The target is a DUF4178 domain-containing protein from Gammaproteobacteria.

Target sequence: MKLKRVIYELYEIDLVSLHDQSEWHEIDREIFLEFDNGEKMYFSWCNEPVQFSIGSKNHRFNENQPDHIVDASGWDIWKDLIGDNIQFTYKETHQILEVKGQSKSVYLSSQEKGSWYADVLHISDTLPVFNC

Starting minibinder sequence: LTELEKFIEAVKKVPGLTDNLRRQALQIADDRRDEILAGLAQGETLKQVLKRRAIEVKNAPGRDPKEVFQVKLMPRVYNLVKKHAKKEAAANQ

Predicted structure:
């Protein structure tokens, strides 16, 4: 199955970090990837199995309506994965999730204790560094 | 101008904040003025003061939702302000 869309489901505060579509993003809520067979995979931060883990589900983490929905499929961080078969690989005991396409990876992470990224979903095309 | 005063002036003008978030960021900066100025006087940067506060709130038992919101908002506003200043500098070449 091939990646069709990347959708961000956001709180108002999440818009601040997404204003200029930087090479990395930081949101509190969640995203989903939609595939060409209609399946969706949802991702957000969580504390299972360990603190600063990335959770994945076939349904929304937050059952409430998001404040904003953004189609990020055309953004630089995601556009080169559209149409690819995607492999998901957890790294660092579920603290990093690699979203791997044919030519590029996108990394999902939560911040470790002592960083800006506590209780957030951090999205980057470079492997995250937890020691800053 | 102190780093805090420069930040406050930038927050008043920076694109990318809703009116609600701008008002809250300015209120937080005012409410924490003495704490921030004390940190700057001890040689911390504004970024360091905001980061230290976020760590304190994250580690405190019984997280207060208002404190959690503040420590999520202010670093994001700081980053927005820094990115915008960099963009303006590039445009003025």
């Amino acid at each position: 199955m091939k990646l069709k869309r990347v959708i961000y489901e956001l709180y108002e505060i999440d818009l601040v970090s997404l204003h200029d579509q930087s090479e990395w993003h930081e949101i509190d809520r969640e995203i989903f990837l939609e595939f060409d067979n209609g399946e969706k995979m949802y991702f957000s931060w969580c504390n299972e199995p360990v603190q600063f883990s990335i959770g994945s589900k076939n349904h929304r983490f937050n059952e409430n309506q998001p404040d904003h929905i953004v189609d990020a499929s055309g953004w630089d961080i995601w556009k080169d994965l559209i149409g690819d078969n995607i492999q998901f690989t957890y790294k660092e005991t579920h603290q990093i999730l690699e979203v791997k396409g044919q030519s590029k990876s996108v990394y999902l992470s939560s911040q470790e204790k002592g960083s800006w990224y506590a209780d957030v979903l951090h999205i980057s095309d470079t492997l995250p560094v937890f020691n800053c | 101008l102190t780093e805090l005063e420069k930040f406050i002036e930038a927050v008043k003008k920076v694109p990318g904040l809703t009116d609600n978030l701008r008002r809250q960021a300015l209120q937080i900066a005012d409410d924490r003025r003495d704490e921030i100025l004390a940190g700057l006087a001890q040689g911390e940067t504004l970024k360091q003061v905001l980061k230290r506060r976020a760590i304190e709130v994250k580690n405190a038992p019984g997280r207060d939702p208002k404190e959690v919101f503040q420590v999520k908002l202010m670093p994001r506003v700081y980053n927005l302000v820094k990115k915008h200043a960099k963009k303006e500098a590039a445009a003025n070449q």

All structures and effects on binding here are computed rather than measured.

How does predicted affinity change when the starting binder receives I55K and K58F?

Result: Predicted affinity rises. On binder helix 3, K58 only grazes the target, whereas F58 rests against target Y117 and A118. Position 55 has no steady contact either way, so the ring is the likelier contributor, though the mutations are not separated. This variant becomes the current lead.

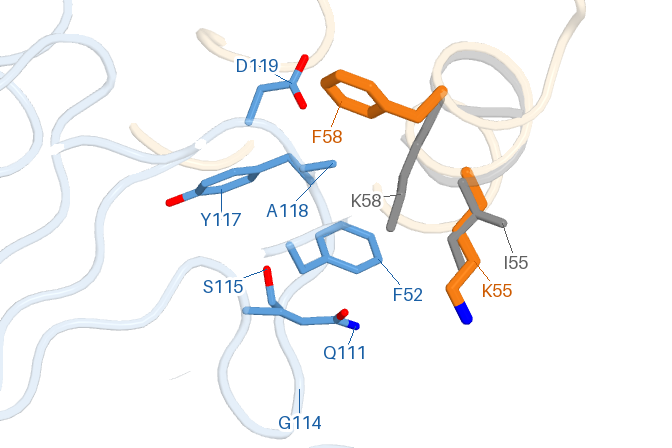
K58F and I55K with target residues including Y117 and A118, showing old side chains in gray, new ones in orange and target residues in blue. Only one of the repeated predictions is pictured each time, with dashes for its possible hydrogen bonds; only those that persist from model to model count as bonds in the text.

What's the predicted binding verdict on V77Y?

Result: Unfavorable, with much weaker predicted binding. V77, on binder helix 4, lightly brushes target V16, and the tyrosine variant cannot be placed reliably on the target. The large ring may simply lack room.

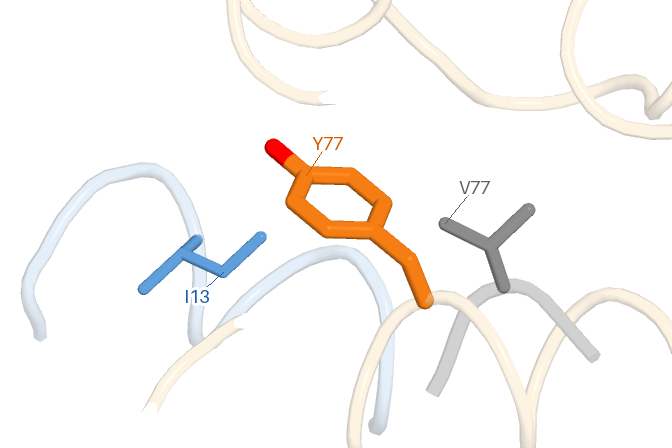
V77Y beside target I13.

Do R76K and K87Y give better predicted affinity than the current lead has?

Result: No, poorer predicted affinity. On binder helix 4, K76 keeps arginine's contacts with target I13, V16 and D28, but loses the packing against Y117 and the hydrogen bond to S17. Uncharged Y87 gives up a salt bridge to target D20. Either mutation could be responsible.

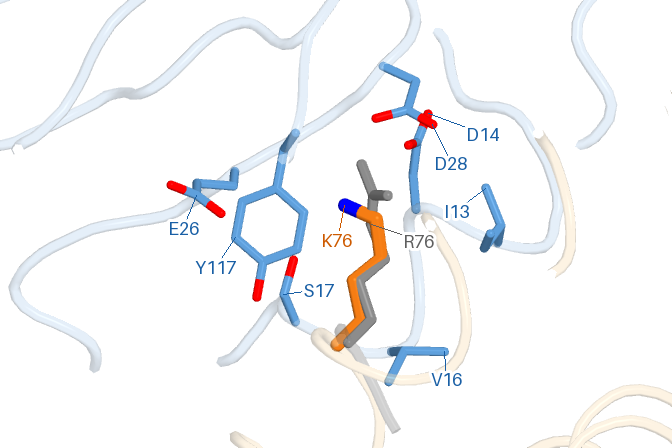
R76K with target I13, V16, S17, D28 and Y117.

Does K72L strengthen predicted binding to the target?

Result: No, predicted binding gets far weaker. K72, on binder helix 4, forms a salt bridge with target D28 and a hydrogen bond to the backbone of D119. Leucine can make neither, which may be why no dependable bound arrangement emerges.

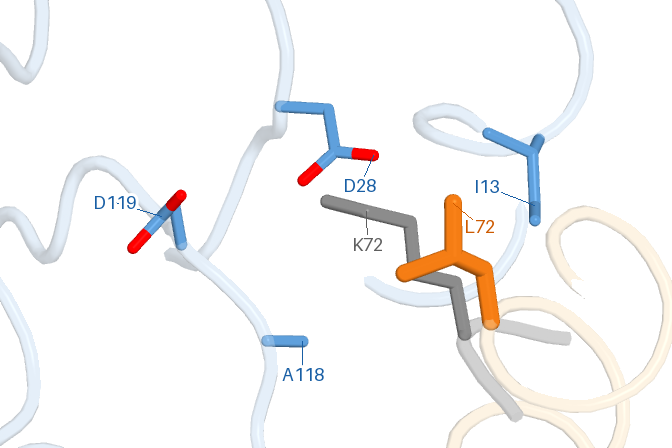
K72L with target D28 and D119.

Is the F69L variant predicted to be a stronger binder?

Result: No, it's predicted to be weaker. In the current lead, F69 on helix 4 only skims target I13, while L69 packs against it. The contacts do not explain the decline.

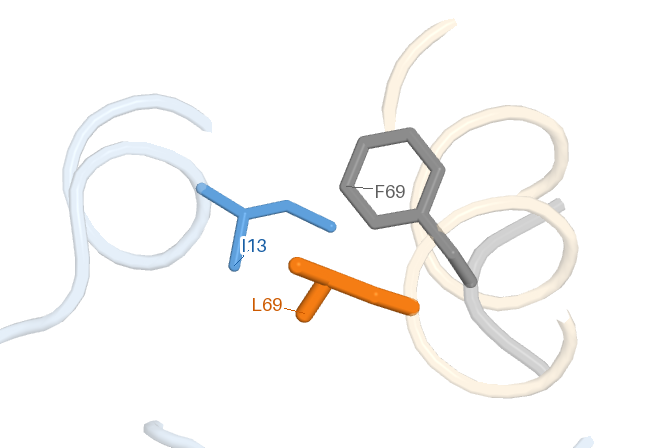
F69L next to target I13.

What change in predicted affinity results from F58L?

Result: Predicted affinity falls. Leucine still meets target Y117 but loses phenylalanine's contact with A118. A broad, flat ring seems to cover this patch better than a smaller, branched side chain.

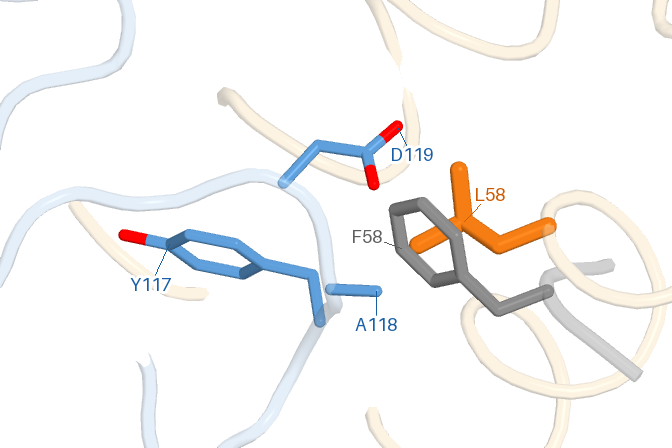
F58L with target Y117, A118 and D119.

What's the computed binding verdict on R76A with K83R?

Result: Unfavorable, with far weaker computed binding and no reliable model of the complex. Binder R76 lies against target I13, V16 and Y117, hydrogen-bonds to S17 and pairs with D28. Further along helix 4, K83 hydrogen-bonds to the backbone of target D20. Alanine lacks arginine's reach and charge, a plausible cause, but K83R may contribute.

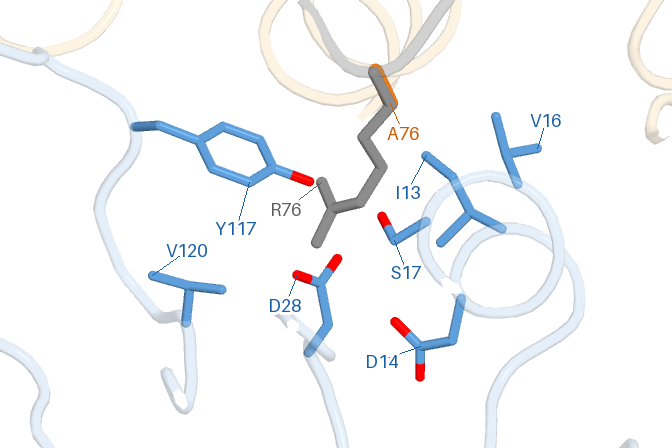
R76A among target I13, V16, S17, D28 and Y117.

Do L21K and K87R improve on the current lead's predicted affinity?

Result: No, predicted affinity is much poorer, and the binder's placement becomes uncertain. L21, on binder helix 2, sits against target E12, while binder K87 pairs with target D20. Since arginine preserves the charge at 87, suspicion falls more on putting a charge in place of nonpolar L21.

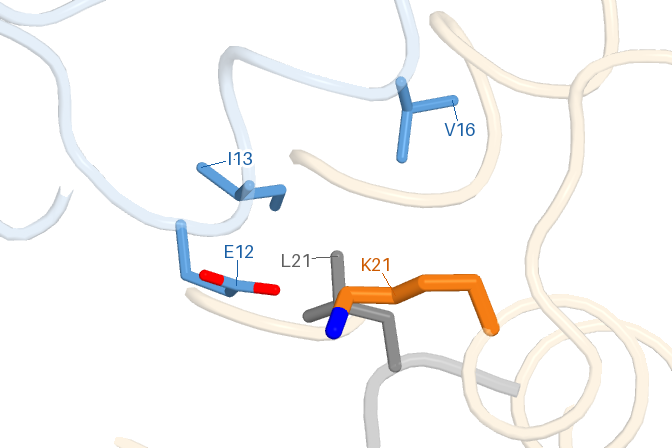
L21K with target E12, I13 and V16.

Do F58Y and N79I strengthen modelled binding?

Result: No, modelled binding stays about the same. Y58 keeps the contact with target Y117 and trades packing against A118 for a hydrogen bond to its backbone. On binder helix 4, both N79 and I79 scarcely reach target W116. Either ring appears acceptable at 58, but neither mutation is kept.

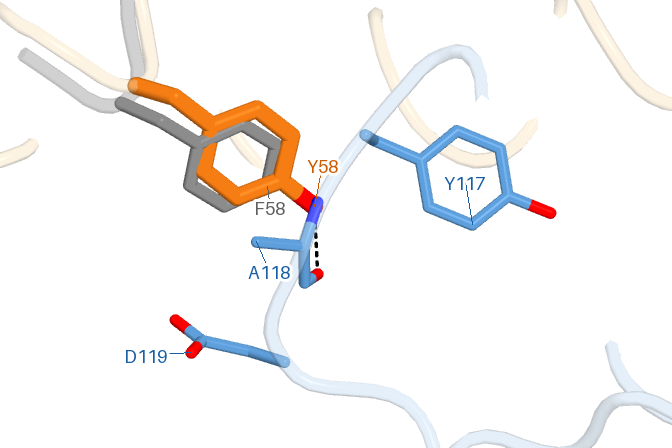
F58Y beside target Y117, A118 and D119.

Is the P15H variant expected to be a stronger binder?

Result: No, it's expected to bind about as well. Proline and histidine both make only glancing contact with target H19, suggesting that this binder loop position contributes little. P15 stays.

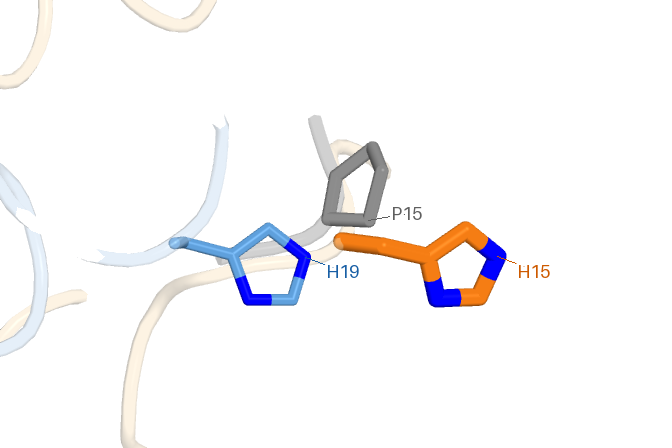
P15H near target H19.

How does predicted affinity respond to N79K?

Result: Predicted affinity rises. Where N79 merely grazes target W116, K79 lies against target W24 and forms a salt bridge with E26. Lysine probably suits this spot by offering a hydrocarbon stem to the ring and a positive tip to the acid. Binder R76 also gains contacts with W24 and E26 while losing its bond to target S17, and binder L21 picks up target I13. N79K joins the current lead.

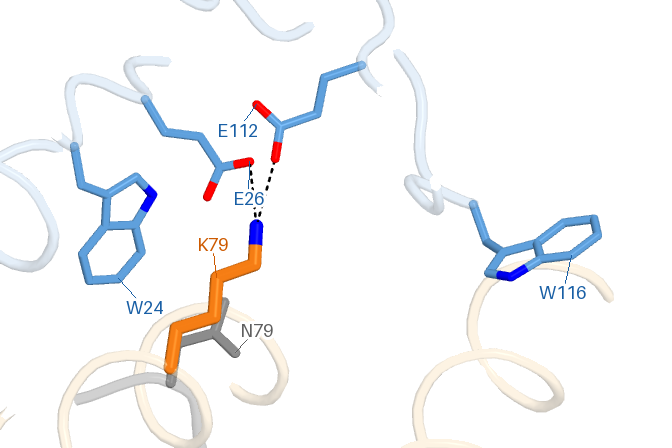
N79K with target W24, E26 and W116.

What's the predicted binding verdict on N20R with L21N?

Result: Unfavorable, with much weaker predicted binding. On binder helix 2, R20 replaces asparagine's hydrogen bond and packing at target E12 with a salt bridge, while N21 loses leucine's packing against E12 and I13. Binder R76 also loses target W24 and E26, and binder L80 loses V16. The new charge pair apparently cannot offset these losses.

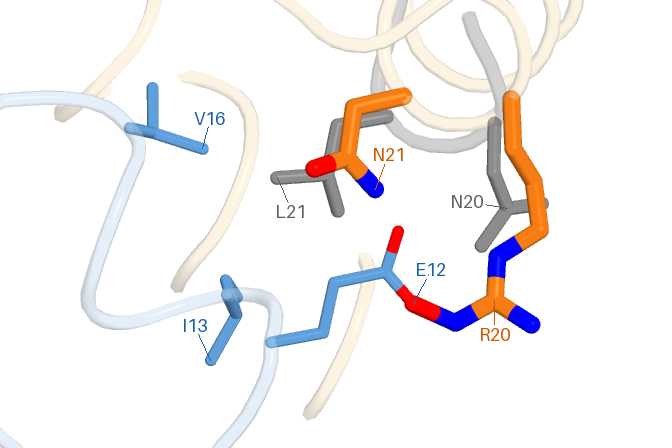
L21N and N20R with target E12, I13 and V16.

Do K51H and F58N give better computed affinity than the current lead has?

Result: No, poorer computed affinity. On binder helix 3, H51 rests against target W116 as lysine does, but N58 keeps only Y117, dropping A118. Binder R76 and K79 both lose packing against target W24, and R76 also loses I13. This fits a preference for a ring at 58, although K51H may share the blame.

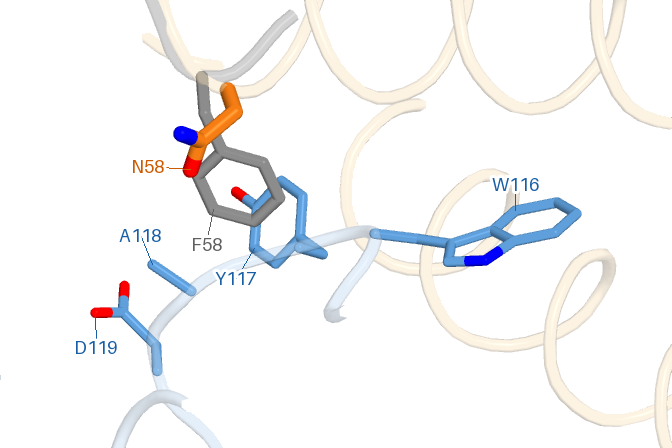
F58N with target W116, Y117 and A118.

Does L21T strengthen predicted binding?

Result: No, predicted binding gets far weaker. Threonine retains target E12 but not I13. Binder T18 also loses packing against E12, and binder K72 loses contacts with target Y117 and A118. Like the lysine and asparagine variants, this single mutation suggests that position 21 needs leucine's nonpolar bulk.

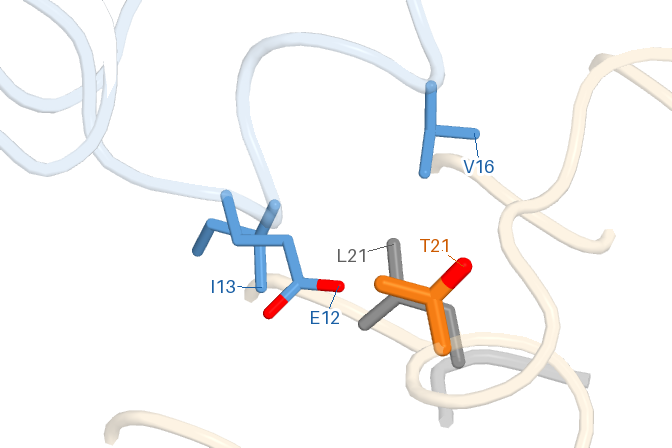
L21T beside target E12, I13 and V16.

Is the variant with K55I and P75H predicted to be a stronger binder?

Result: Yes, it's predicted to be stronger. On binder helix 4, P75 contacts target Y117, whereas H75 lies against both W116 and Y117 and hydrogen-bonds to Y117. Binder L80 gains target W24, while binder K72 loses a bond to the backbone of target A118. Position 55 only brushes W116 either way, so histidine's polar ring is the likelier cause, though it is not tested alone. Both mutations enter the current lead, restoring the original I55.

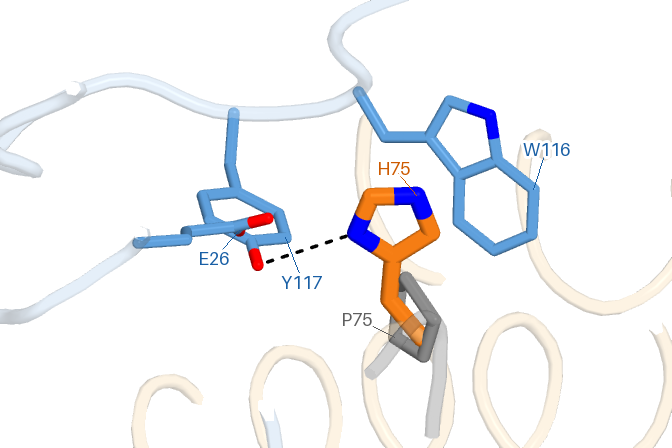
P75H with target E26, W116 and Y117.

What happens to predicted affinity with L17Y?

Result: Predicted affinity falls sharply. In this binder loop, both side chains pack against target V16. Binder N20 loses packing against target E12, and R76 against W24 and E26, although R76 gains a bond to the backbone of target I13 and binder Y78 reaches W116. The local contact does not explain the drop, but the bulkier ring may shift the interface.

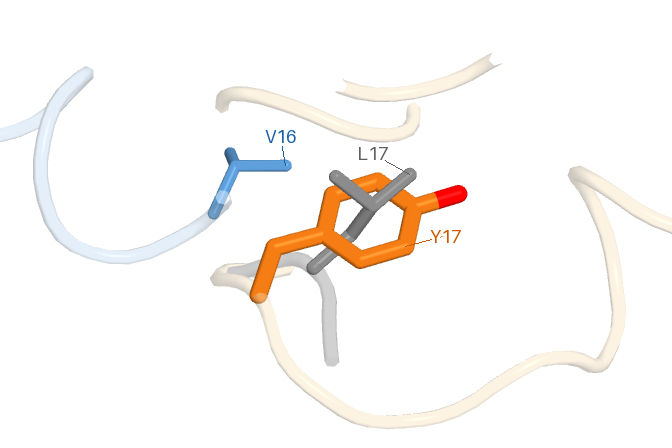
L17Y next to target V16.

The best design comes from the K55I and P75H step. It differs from the start by K58F, P75H and N79K, has a confidently modelled interface and is predicted to bind far better.

Final sequence: LTELEKFIEAVKKVPGLTDNLRRQALQIADDRRDEILAGLAQGETLKQVLKRRAIEVFNAPGRDPKEVFQVKLMHRVYKLVKKHAKKEAAANQ

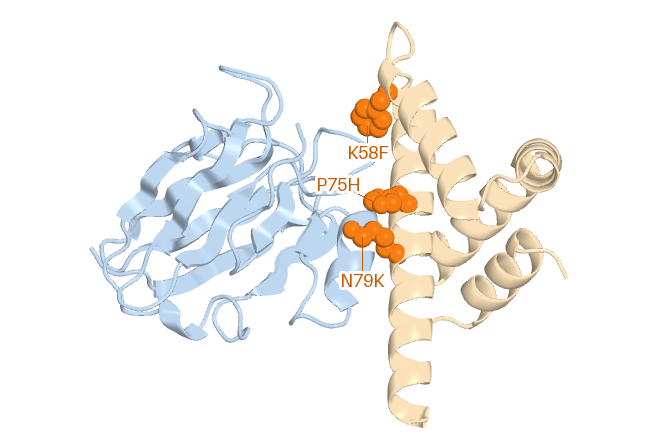
The final complex, with the target in pale blue, the binder in pale orange and the side chains changed from the start as orange spheres.

The predictions favor a binder that meets the target's acidic residues with long, positive side chains: K72 at target D28, R76 at D14, E26 and D28, and K79 at E26. Binder R63 and K87 add salt bridges to target D119 and D20, though their individual value is untested. Along target W116, Y117 and A118, the favored binder offers rings, with phenylalanine or possibly tyrosine at 58 and probably histidine at 75. Around target E12, I13 and V16, it keeps nonpolar L17, L21 and F69.

The predictions argue against removing the charge at binder position 72, shortening R76, making 21 polar, replacing the rings at 58 or 69 with smaller side chains, or placing a bulky tyrosine at 17 or 77.